# Fitting a nanobody to kinesin light chain

A surface that mixes charged side chains with aromatic and aliphatic ones poses a chemical problem: a binder must cover the oily patches without stranding charges away from water. The target here, kinesin light chain from a bdelloid rotifer (possibly just one domain of it), offered such a surface across its helices and loops.

Target sequence: MHSVFRIREIKPINKDNRLWQVDLSLTSDTDPELQTLTECLRNETFSTESGWYRLGALLITMGQFDNAYQVYEMLLKQTHDDWEKANIYHQLGRVQDYKGEYAESIRFNEKALEIKQKTLPPDDYNLAVTYNNIGLVYEKMSEYSKALSFGEKALEIKQKILPPNHPALANSYNNIGLVYDKMGEYSKALSFQEKALAIKQKCFPPNHPELAITYNNLSRVYTNMADYSKALLFCERALHIGQSSLPPNHPDLQKYQKDIESLRKKI

Starting nanobody: QVQLQESGGGLVQAGGSLRLSCAASGSISDDDQMTWYRQAPGKQREWVATMYAGGFTIYASSVEGRFTLSRDNAKNTVYLQMNSLKPEDTAVYYCNLKTVTKMYWGQGTQVTVSS

All structures and changes in binding described here were computed, not measured. Numbering runs sequentially along each chain, without an antibody scheme. Each step mutated the working design, the best so far, and was compared with it.

## T to S at position 101 and M to E at position 103

For this binder, these CDR3 mutations were predicted to hinder binding severely. Binder T101 had rested against target E49 and E84, and binder M103 against target W83 and L120. The mutant gave no reliable complex. A charge probably suited that oily patch poorly, but neither mutation was isolated, and both were dropped.

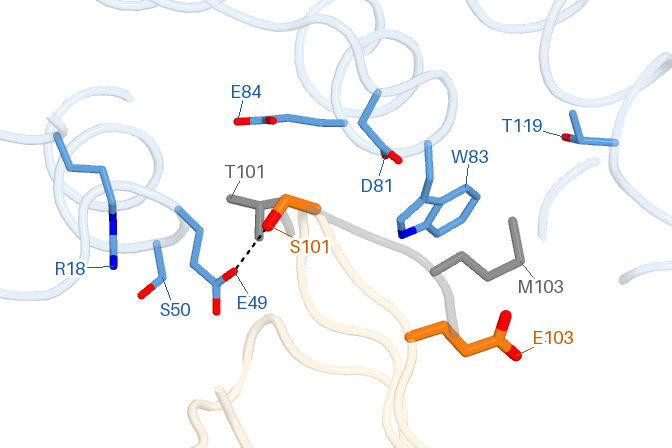
T to S at position 101 and M to E at position 103 near target E49, W83 and E84, with old side chains gray, new ones orange and target residues blue. Dashes in these pictures mark polar contacts in a single prediction; the description keeps to bonds found in a majority of the models.

## T to Y at position 101 and K to R at position 102

Introducing this CDR3 pair left predicted binding essentially intact. The tyrosine kept contact with target E49, gave up E84 and hydrogen-bonded to the backbone of S50. Arginine, also positive, preserved lysine's salt bridge to target D81, while binder Q44 lost target P122. The working design stayed unchanged.

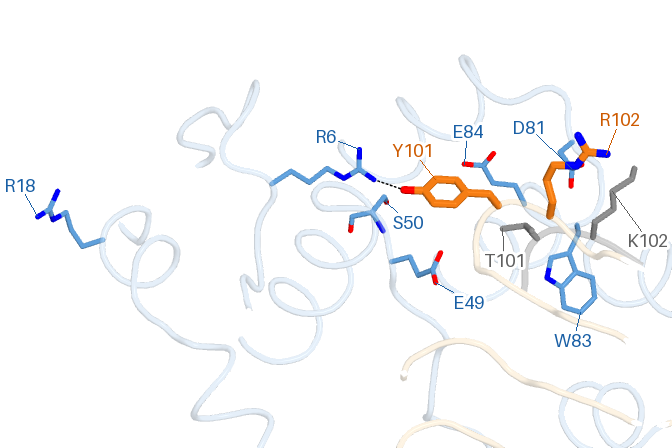
T to Y at position 101 and K to R at position 102 beside target E49, S50 and D81.

## T to V at position 101

Carrying this mutation, the binder was expected to attach about as firmly. Valine, shaped like threonine, still met target E49 and E84 and added S50. The hydroxyl seemed dispensable, but valine was not adopted.

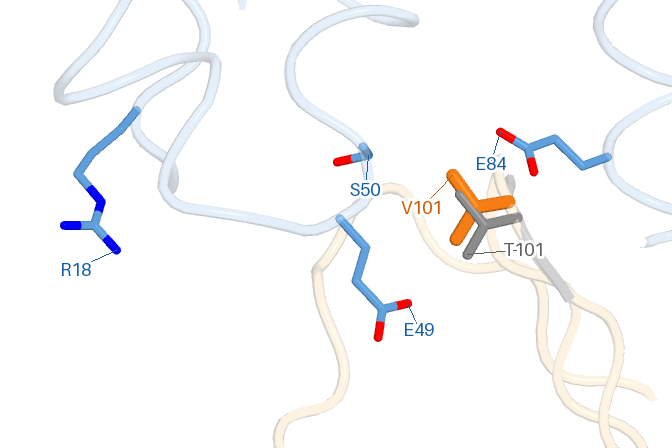
T to V at position 101 beside target E49, S50 and E84.

## F to S at position 56

Under this CDR2 mutation, the modelled interface became stronger. Neither side chain touched the target consistently, so any effect was probably indirect. Elsewhere, binder I58 gained contact with target L162, and the backbone of binder T99 gained a hydrogen bond to target N87. Serine entered the working design.

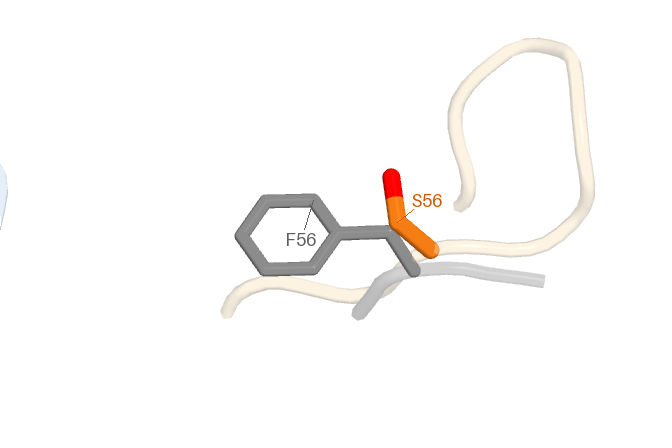
F to S at position 56, with no target residue close enough to draw.

## S to I at position 29 and Y to L at position 52

For this binder, the pair was predicted to be roughly binding-neutral. In CDR1, isoleucine only grazed target R54, as serine had. In CDR2, leucine lost tyrosine's faint contact with target Y125. Little seemed at stake, and neither was kept.

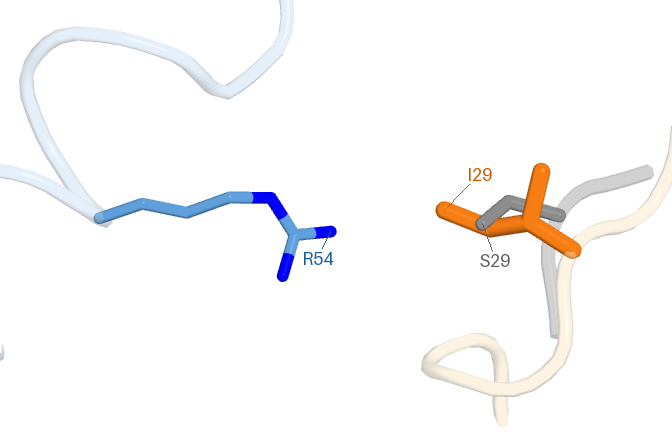
S to I at position 29 near target R54.

## M to I at position 103

Introducing this mutation sharply lowered predicted binding. Methionine had spanned target W83 and L120, whereas isoleucine reached only W83. Binder Y37 and W47 also lost packing against target D124 and L162, respectively, and binder T99 lost its bond to N87. Branching near the backbone may have disturbed the wider fit, so methionine stayed.

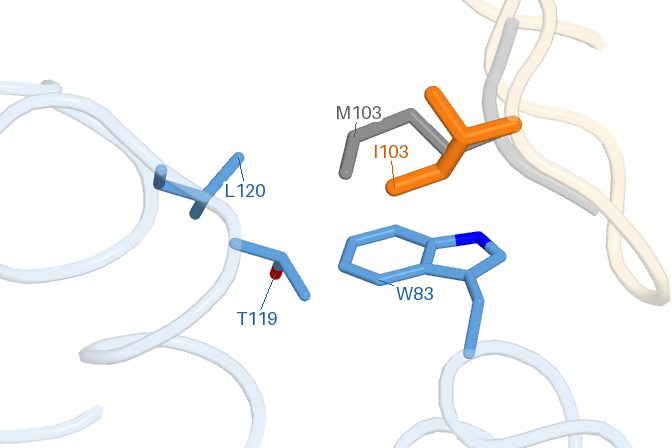
M to I at position 103 beside target W83 and L120.

## K to L at position 98 and T to N at position 99

Carrying these CDR3 mutations, the binder was expected to attach far less firmly. Binder K98 had lain against target W83, and the backbone of binder T99 had hydrogen-bonded to W83 and N87. No trustworthy arrangement emerged for the mutant, leaving the cause unresolved. Both were discarded.

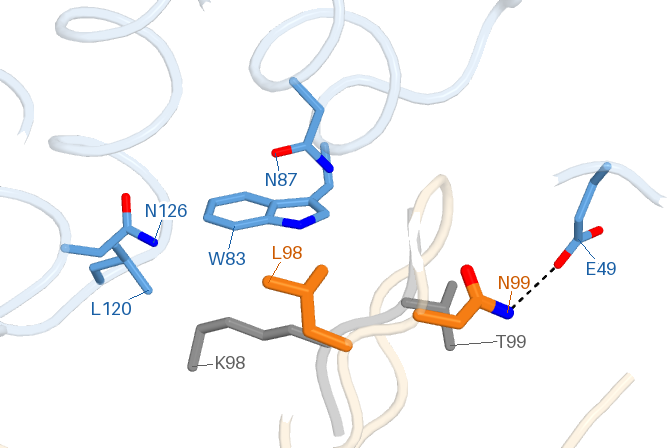
K to L at position 98 and T to N at position 99 near target W83 and N87.

## S to L at position 27 and K to H at position 98

Under this pair, the modelled interface became much weaker. Position 27, in CDR1, made no lasting contact before or after. Histidine still touched target W83, but binder M103 lost target L120. The ring may have replaced lysine's flexible chain poorly, though it was not tested alone. Neither was retained.

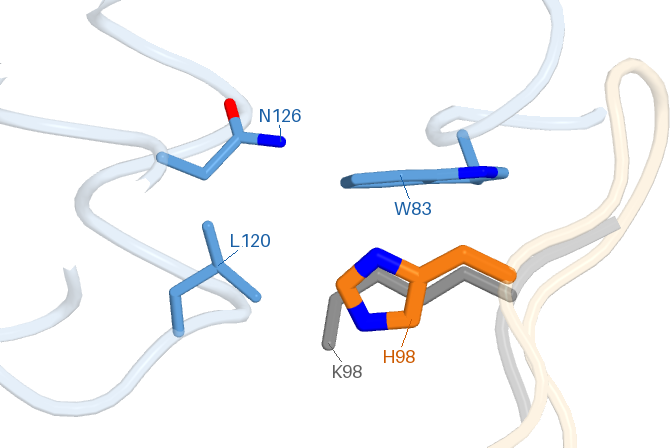
K to H at position 98 near target W83 and L120.

## I to V at position 58 and T to D at position 101

For this binder, these mutations were predicted to hinder binding. In CDR2, isoleucine had nestled against target Y125, L162 and H166; the shorter valine merely brushed the last two. Aspartate put a negative charge beside target E49, where threonine had hydrogen-bonded, and binder K102 lost its salt bridge. Either poorer packing or repulsion could have contributed, and both mutations were dropped.

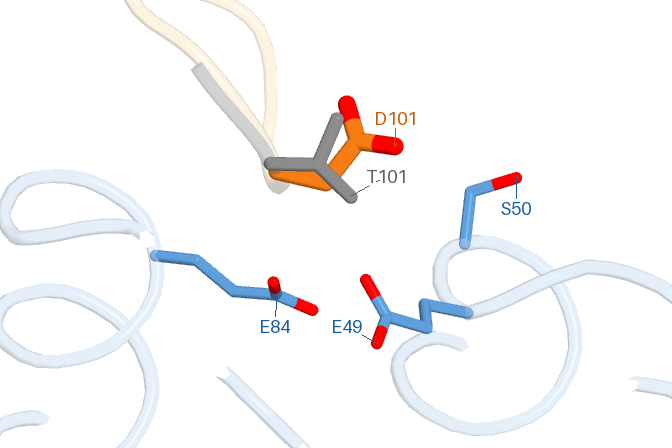
T to D at position 101 beside target E49 and E84.

## S to A at position 27

Introducing alanine left predicted binding about the same. Neither residue engaged the target steadily, and serine stayed. This tolerance hinted that histidine had caused the earlier loss, although leucine is bulkier than alanine.

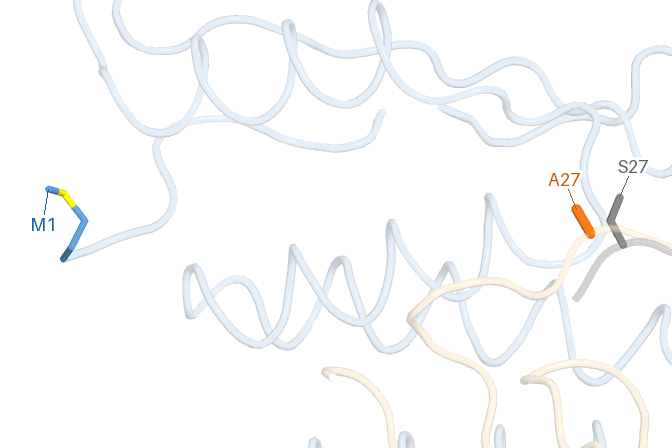
S to A at position 27 near target M1.

## Y to F at position 52 and K to L at position 102

Carrying this pair, the binder was expected to attach less firmly. Phenylalanine pressed closer to target Y125. Leucine touched target D81 and E84 but could not form lysine's salt bridge. CDR3 gained contacts with target Y53 and R54, yet lost L120 and both backbone bonds from binder T99. Extra packing apparently failed to compensate, and neither mutation was kept.

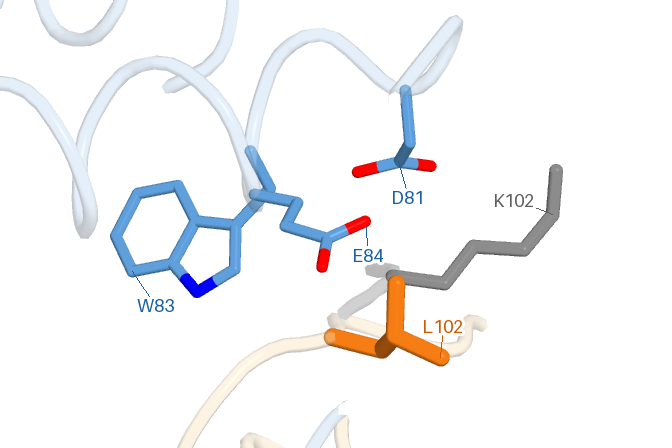
K to L at position 102 beside target D81, W83 and E84.

## Q to E at position 33 and V to P at position 100

Under these mutations, the modelled interface became stronger. In CDR1, glutamate only skimmed target N126, like glutamine before it. In CDR3, proline gave up target S50 but kept valine's contact with Y53 and its backbone bond to N87. Proline may have stiffened the loop favorably, but the contacts did not explain the gain or separate the two mutations. Both joined the working design.

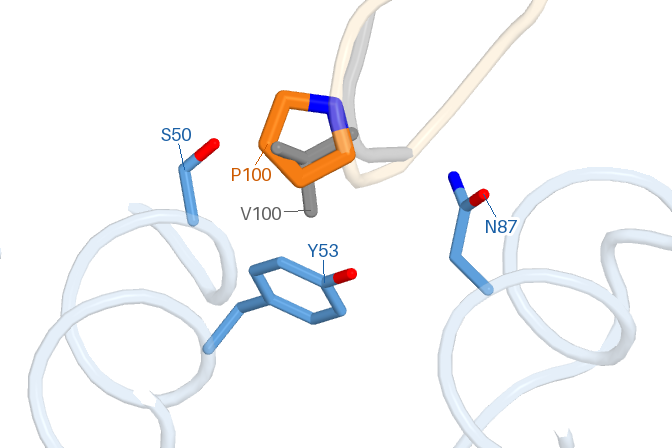
V to P at position 100 beside target S50, Y53 and N87.

## S to G at position 29 and Y to L at position 52

For this binder, the pair was predicted to be about binding-neutral. Glycine lost the hydrogen bond that serine now made to target R54, leucine lost tyrosine's packing on target Y125, and binder M103 slipped off target L120. These contacts therefore seemed expendable here. The working design stood.

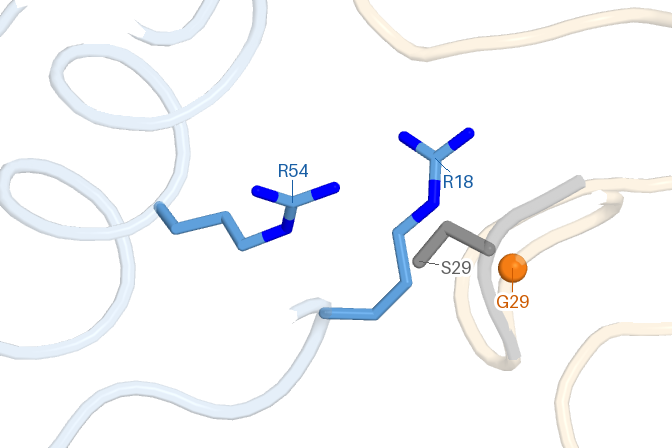
S to G at position 29 near target R18 and R54.

## K to Y at position 98 and T to I at position 101

Introducing this pair greatly lowered predicted binding. The original residues had met target W83, E49 and E84, but the mutant could not be placed with confidence. Since position 101 had accepted valine and tyrosine, losing lysine was the likelier cause. Both were discarded.

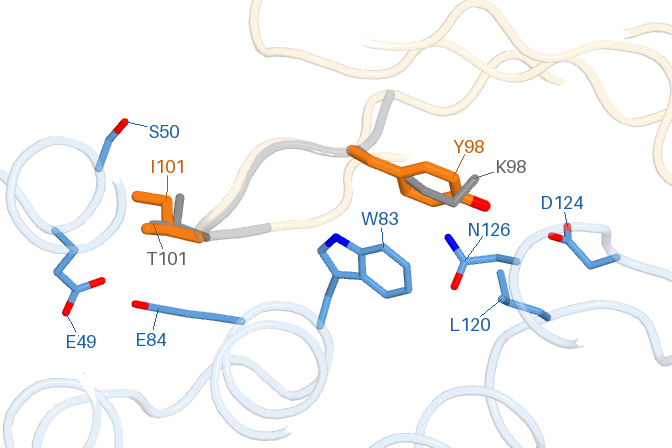
K to Y at position 98 and T to I at position 101 near target E49, W83 and E84.

## K to F at position 102

Carrying this mutation, the binder was expected to attach far less firmly. Phenylalanine lay against target D81 but offered no charge to pair with it. Together with the arginine and leucine variants, this suggested a need for positive charge, and lysine stayed.

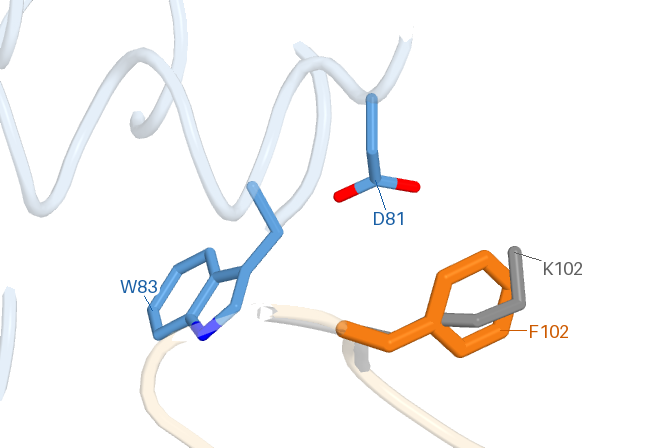
K to F at position 102 beside target D81 and W83.

## The resulting design

The best design carried F to S at position 56, Q to E at position 33 and V to P at position 100. Its predicted binding was far better than at the start, with moderate confidence in the interface.

Final nanobody: QVQLQESGGGLVQAGGSLRLSCAASGSISDDDEMTWYRQAPGKQREWVATMYAGGSTIYASSVEGRFTLSRDNAKNTVYLQMNSLKPEDTAVYYCNLKTPTKMYWGQGTQVTVSS

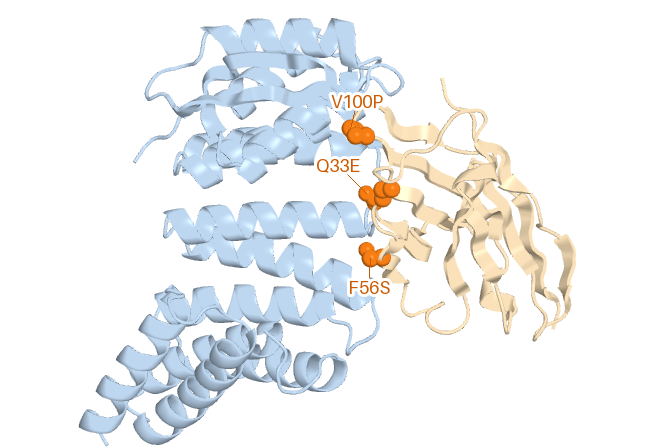
The final complex, with the target pale blue, the binder pale orange and the changed side chains as orange spheres.

## What this target wants

The predictions favored a CDR3 with a positive side chain at 102 facing target D81, methionine at 103 against target W83 and L120, and backbone bonds from 99 and 100 to N87. Lysine at 98, also against W83, appeared important, though it was never changed alone. Position 101 accepted several uncharged residues.

Binder I58 covered target Y125, L162 and H166, while framework Y37, R45, W47 and S61, all untested, met the target around P121, D124 and I161. The models also preferred serine at 56 and the combination of E33 with P100. They argued against oily replacements at 102, isoleucine at 103 and, less certainly, acids at 101 or 103 and a shorter side chain at 58.